Q: The target is a putative endonuclease from bacteria, with this sequence: MVYVYMVRCKNNALYTGWTTDLERRIIEHNNGTGSKYTRANRPVELVYFEEIDDKFAATKREYAIKQLNKAEKELLVSSFKLQTSCE

The starting nanobody, numbered sequentially along its chain, is: QVQLQESGGGLVQAGGSLRLSCAASGSISSSSMMTWYRQAPGKQREWVATMFRRGGTNYASSVEGRFTLSRDNAKNTVYLQMNSLKPEDTAVYYCNLRRRSRQYWGQGTQVTVSS

The predicted pose of the binder on its target:
Amino acid sequence: MVYVYMVRCKNNALYTGWTTDLERRIIEHNNGTGSKYTRANRPVELVYFEEIDDKFAATKREYAIKQLNKAEKELLVSSFKLQTSCE
Amino acid sequence: QVQLQESGGGLVQAGGSLRLSCAASGSISSSSMMTWYRQAPGKQREWVATMFRRGGTNYASSVEGRFTLSRDNAKNTVYLQMNSLKPEDTAVYYCNLRRRSRQYWGQGTQVTVSS
């Protein structure tokens, strides 16, 4: 199981990545060992993820998301938060 | 179906402490991510803290060092220990459980911090 994800950084920017382990990767970002960008803009919140079957598909999807503008990325984030109700 | 019940809110003076609970009607340990949000009147809902299924945690900068997550898997409950409370922490606190593609929300618990 592979994940493509986005985190919300302290500066309100969205950072896109892929990983085989969401929990480990988000902890790495918040410990300052994830990336240069997220280290400088900690803490980060996981706000979007997709489960993907293999690494090649995940890499392709990550690239596709990175090509989106800010508004398009924000639509993915908001749609993700609305997938279920409180009932 | 999973139901969530928040409890532990109330009125407290600045500098005080409260412990919030979020009890789930099903298992939370193996496939679940638990997040606390809060919403003050007239403001958008704000992320507070997340506990991942293996127990890793991360916190918003506004609460880092003051709030601590913990859980009791036998009771299917996540706790938010809130110390050094400030008037700015006044809000309705909501817990959220994400299990794969589904989310569940509690009804919220009011926290009021007086100066």

A: Every structure and outcome here is a computational prediction, and none comes from an assay.

Q: What do F52S and G55R do in the binder's CDR2?

A: The mutant ranks far worse than the starting design and has no reliable pose. F52 lies against the target's E23 and helical I26 and I27, while G55 only grazes E23. Serine probably leaves that hydrophobic patch uncovered, though arginine could also crowd the loop.

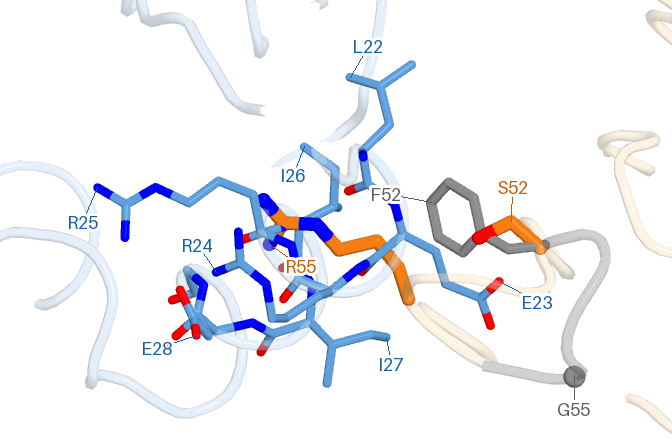
F52S and G55R overlaid on the earlier pose near target E23, I26 and I27, with old side chains gray, new ones orange and target residues blue. Each close-up shows one of several predicted models, with close polar atoms joined by dashes; the description keeps to bonds found in a majority of the models.

Q: What about F52E with T57R, also in CDR2?

A: These are expected to hurt badly, and the model cannot place the binder confidently. T57 only skims target I27. Glutamate at 52 would put a negative charge beside the target's isoleucines and acidic E23, a plausible cause.

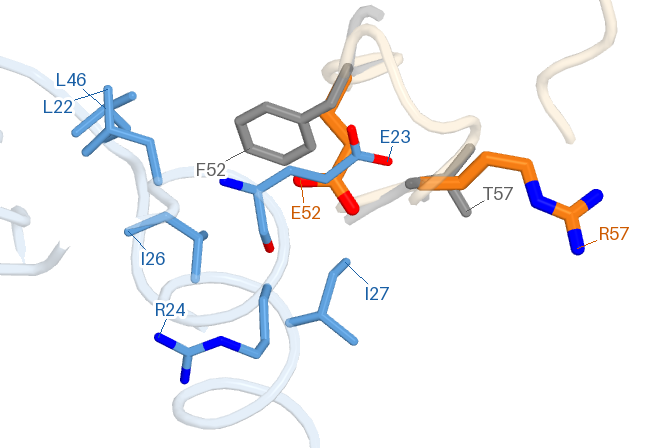
F52E and T57R overlaid on the earlier pose near target E23, I26 and I27.

Q: And M33V in CDR1 with R102A in CDR3?

A: The mutant ranks better and becomes the running best. Valine keeps methionine's contact with target L46, and position 102 stays peripheral. Binder Q103 gains packing against target F80 and L82 and a backbone-to-backbone hydrogen bond with K81. The binder loses its S61 contact with target P43, and hydrogen bonds from N58 and R98 to the backbones of target V44 and F80. A better-seated CDR3 may outweigh those losses, but neither mutation can be credited alone.

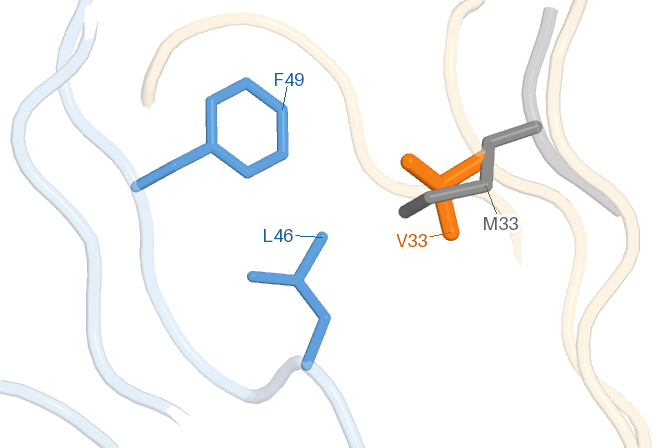
M33V beside target L46 and F49.

Q: With those kept, how do G55R and S101N fare?

A: This mutant is far less likely to bind, by the model, and no dependable pose emerges. In the running best, G55's backbone hydrogen-bonds to target E23, and S101 in CDR3 brushes target F80 and K81. The CDR2 turn may need glycine's flexibility, or position 101 may lack room.

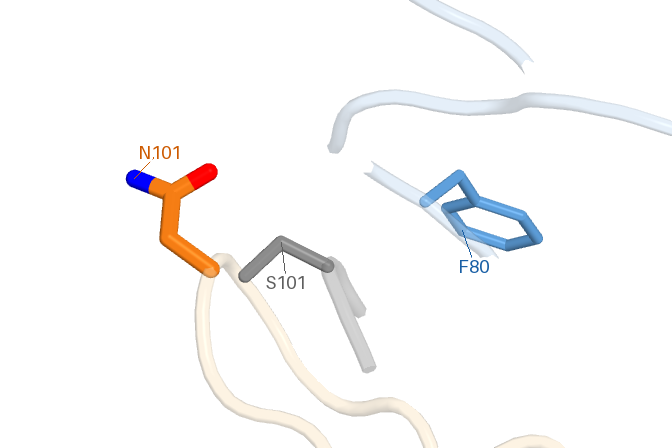
S101N near target F80.

Q: What happens with R54K and Y59R in CDR2?

A: They rank worse than the running best. R54 forms salt bridges with the target's D21 and E23, plus a backbone hydrogen bond to E23. Lysine keeps the D21 bridge but only packs against E23, perhaps because arginine's broad charged group spans the acids better. Position 59 also loses its faint contact with target P43, and binder F52 leaves target I27.

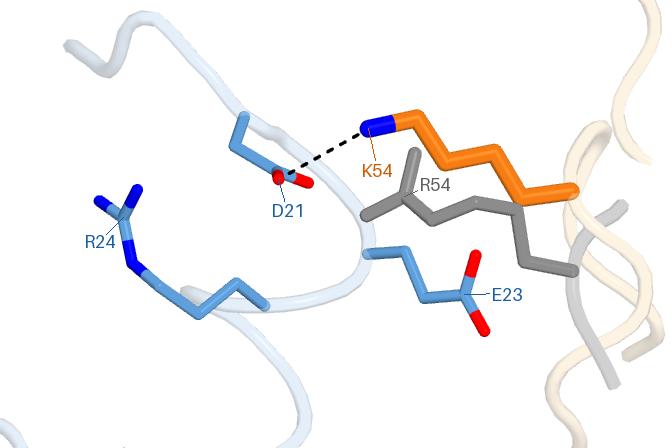
R54K beside target D21, E23 and R24.

Q: How about F52M with N58T?

A: The pair is expected to hurt greatly, leaving no trustworthy pose. Before the change, binder N58 rests against target N30, and F52 covers target E23, I26 and I27. Methionine is hydrophobic too, but may be a poor substitute for a flat, rigid ring.

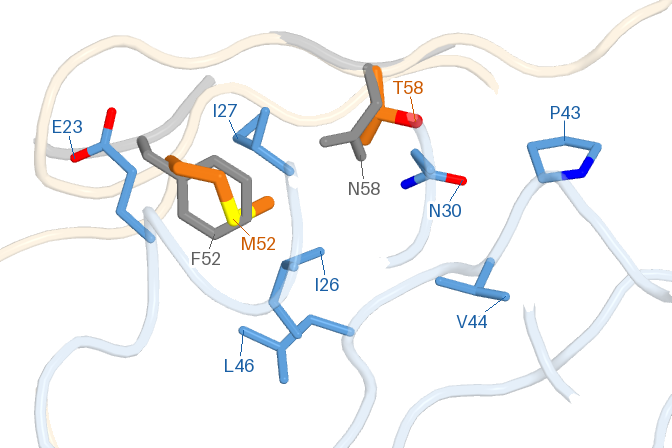
F52M and N58T overlaid on the earlier pose near target I26, I27 and N30.

Q: What comes of R98K and S101G in CDR3?

A: The mutant is more likely to bind, by the model, and is the new running best. Where R98 packs against target F80, lysine also reaches V47 and F49. Its slimmer chain may fit this hydrophobic surface better. G101 stays at the margin, near target F80 and Q83, though it could contribute by loosening the loop.

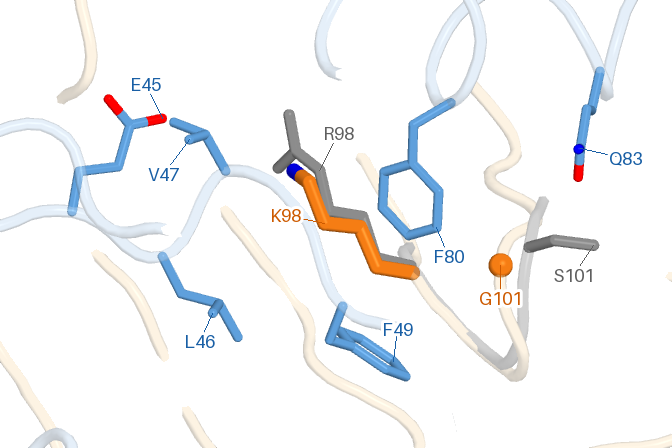
R98K and S101G near target V47, F49 and F80.

Q: Building on that, what do N58L and G101R do?

A: They rank far worse, with the pose left uncertain. Binder N58 packs against and hydrogen-bonds to target N30, and leucine's side chain cannot make that bond. Arginine also adds bulk where G101 barely meets the target. Either could be responsible.

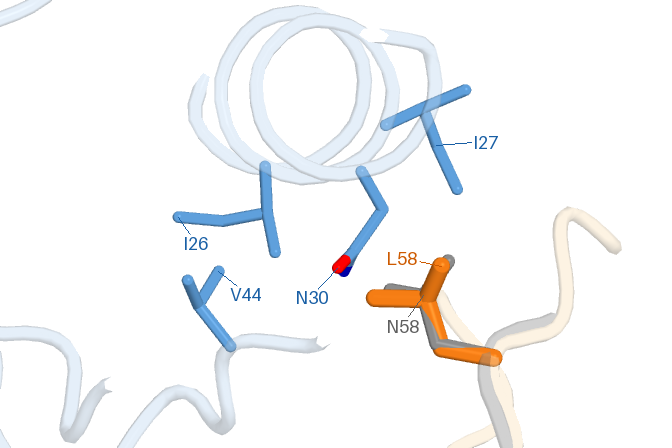
N58L overlaid on the earlier pose near target I27, N30 and V44.

Q: And R54K paired with G101K?

A: By the model, this mutant is much less likely to bind, and it finds no settled pose. R54's bridges to target D21 and E23 are again at stake. The earlier R54K mutant kept a pose, so a long, charged side chain at 101 may add to the damage.

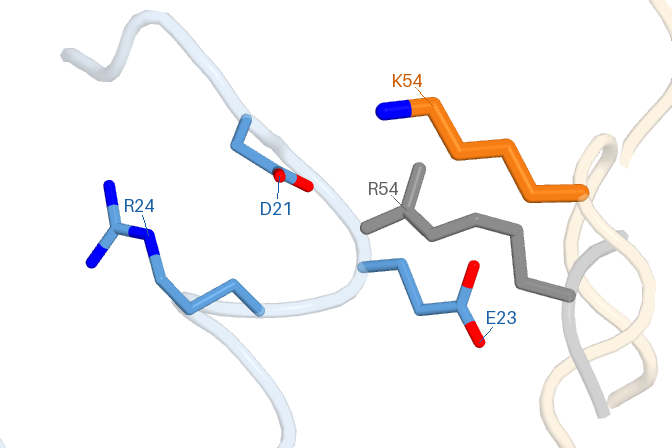
R54K near target D21, E23 and R24.

Q: What about R54Y with K98F?

A: A large drop in rank follows, with no reliable placement. Tyrosine cannot replace R54's salt bridges to target D21 and E23. Phenylalanine might suit K98's neighbors, target V47, F49 and F80, or might be too bulky, but this pairing cannot tell us.

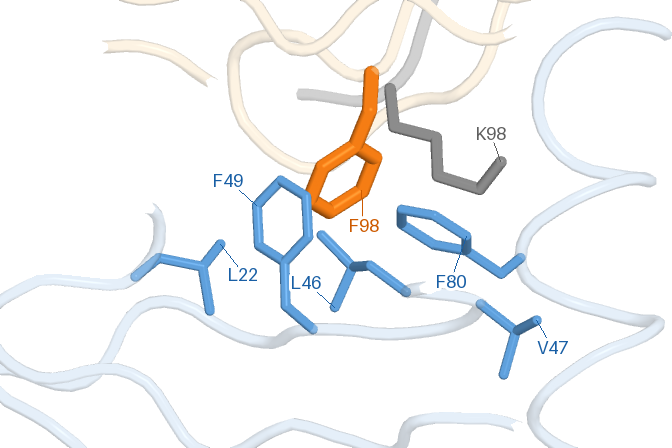
K98F overlaid on the earlier pose near target V47, F49 and F80.

Q: How do R99S and A102F in CDR3 fare?

A: The mutant ranks about the same, so the running best stays. Both positions barely reach the target before or after, ending up near its F49 and F80 respectively. Binder R100 loses its packing and salt bridge with target E51, which suggests that bridge is dispensable.

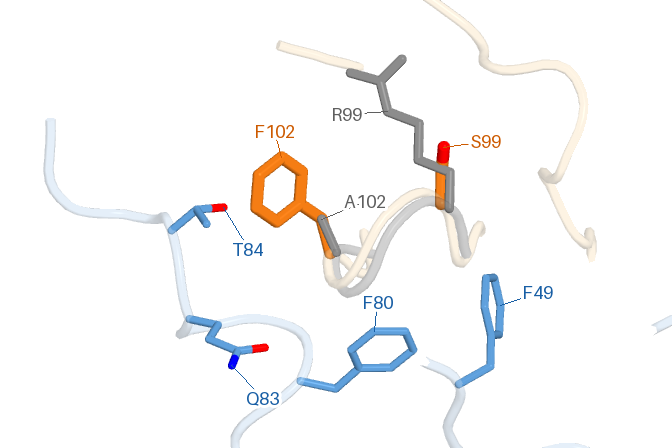
R99S and A102F near target F49, F80 and Q83.

Q: What about G55N in CDR2 with Q103Y in CDR3?

A: These are expected to hurt severely, and the pose becomes uncertain. G55's backbone bonds to target E23. Q103 packs against target F80, K81 and T84, and hydrogen-bonds with F80 and T84. Asparagine may disturb the CDR2 turn, or tyrosine may not fit glutamine's niche.

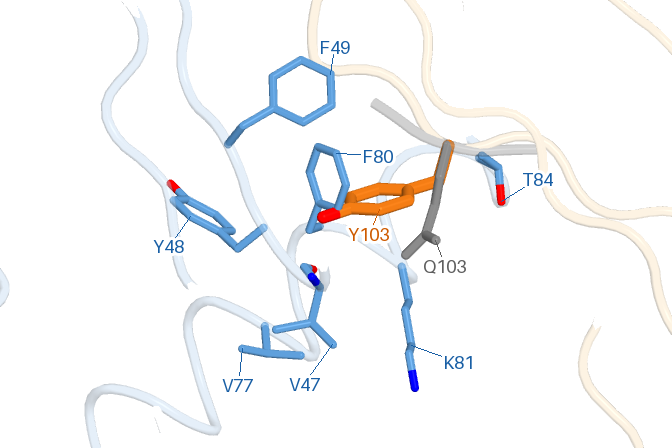
Q103Y overlaid on the earlier pose near target F80, K81 and T84.

Q: And R53S with N58T in CDR2?

A: The pair is expected to help, and both carry into the running best. Position 53 only grazes target E23 either way. Threonine still packs against target N30 but drops the hydrogen bond, and binder S31 loses its bond to target E51. The contacts do not explain the gain. Since N58T is tolerated here, F52M looks the likelier cause of their joint setback.

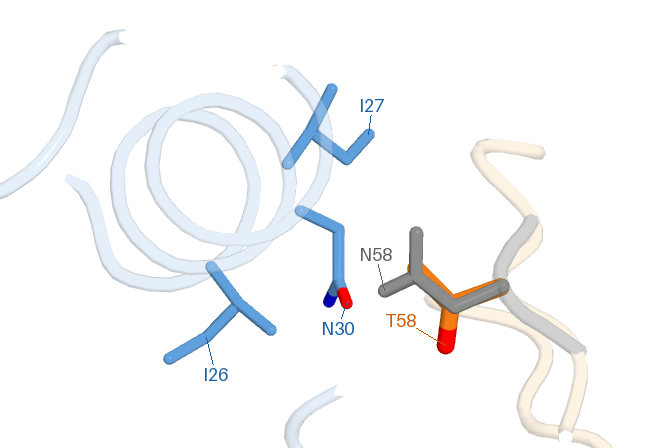
N58T beside target I26, I27 and N30.

Q: What do Y59I in CDR2 and R100Y in CDR3 do?

A: The mutant is less likely to bind, by the model. Position 59 still skims target P43, and tyrosine packs against target E51 as arginine does. Binder S31 and S61 regain contact with target E51 and P43 respectively, while binder Q103 loses its packing on target F80. That loss may matter, as may removing a positive charge near E51.

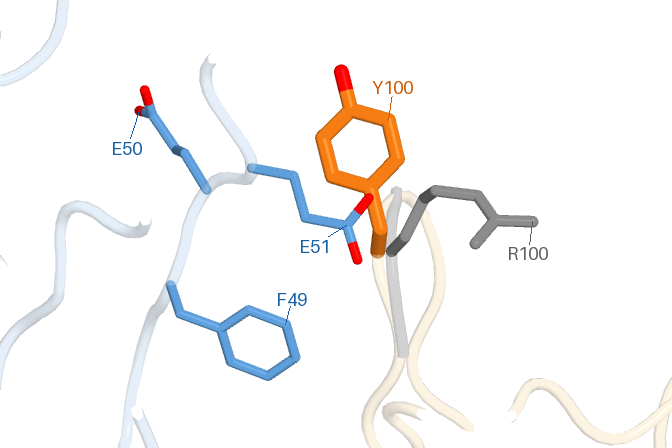
R100Y beside target F49, E50 and E51.

Q: How about T58G with A102S?

A: They rank far worse. Glycine gives up threonine's packing against target N30, while serine, like alanine, only brushes target F80 and K81. The missing side chain at 58 is the likelier cause, though it is not tested alone.

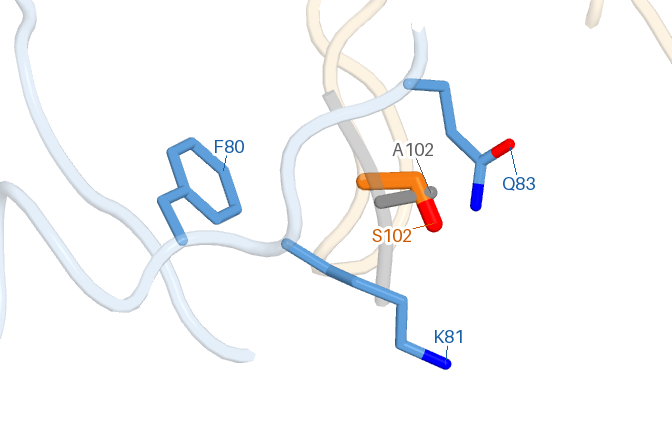
A102S near target F80, K81 and Q83.

Q: What happens with R99I and R100N in CDR3?

A: They are expected to hurt. I99 remains marginal, near target F49. N100 keeps the packing against target E51 and adds a hydrogen bond to its backbone. Arginine's charge may help near this acid even without a salt bridge, but the contacts leave the cause open.

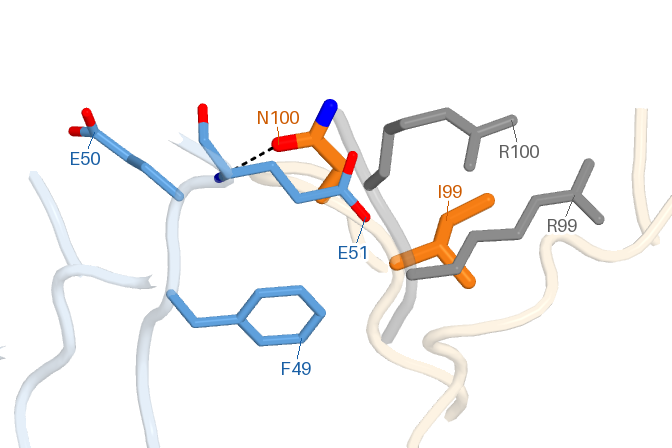
R99I and R100N near target F49, E50 and E51.

Q: And S31H in CDR1 with F52I in CDR2?

A: The mutant ranks far worse and lacks a convincing pose. S31 lightly touches target Y3, F49 and E51, while F52 packs against target E23 and I26. Branched isoleucine probably cannot reproduce the ring's fit, though histidine could interfere too.

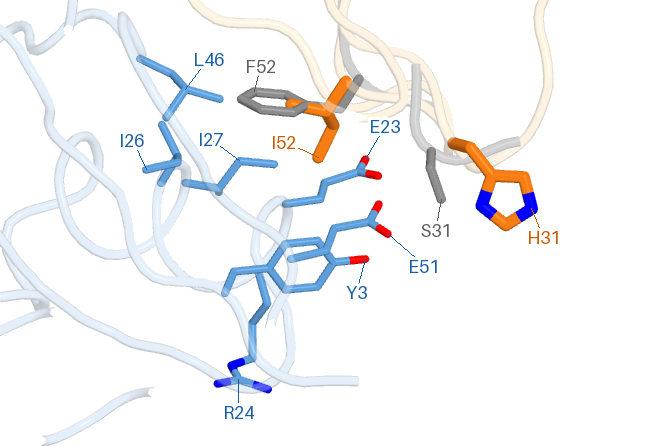
S31H and F52I overlaid on the earlier pose near target Y3, E23, I26 and E51.

Q: Which design comes out best overall?

A: The one carrying M33V, R53S, N58T, R98K, S101G and R102A. It ranks far better than the start, with moderate confidence in its predicted interface. Its sequence is: QVQLQESGGGLVQAGGSLRLSCAASGSISSSSVMTWYRQAPGKQREWVATMFSRGGTTYASSVEGRFTLSRDNAKNTVYLQMNSLKPEDTAVYYCNLKRRGAQYWGQGTQVTVSS

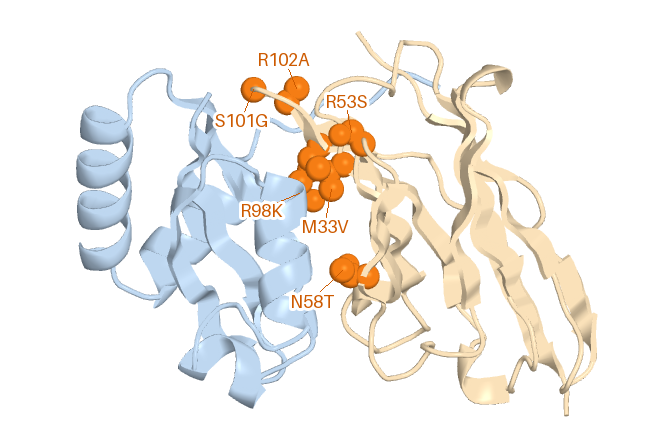
The final complex, with the target pale blue, the binder pale orange and side chains that differ from the start as orange spheres.

Q: What does this target want from a binder?

A: In CDR2, the predictions favor an aromatic F52 against target E23 and I26, and arginine at 54 bridging target D21 and E23. They also favor glycine at 55, a backbone bond from G56 to target E23, and a compact side chain such as threonine at 58 against target N30.

Along the target's strand, binder V33 covers L46, while framework Y37 and W47 meet E45. In CDR3, the predictions favor lysine at 98 across target V47, F49 and F80, arginine at 100 beside target E51, and glutamine at 103 bonding to the target's backbone from F80 to Q83. Binder Y104 and W105 add packing against that loop.

They argue against replacing F52, R54 or G55, removing the side chain at 58, or enlarging 101, whereas 99 and 102 seem more tolerant. Because the mutations all come in pairs, each single-position preference remains an inference.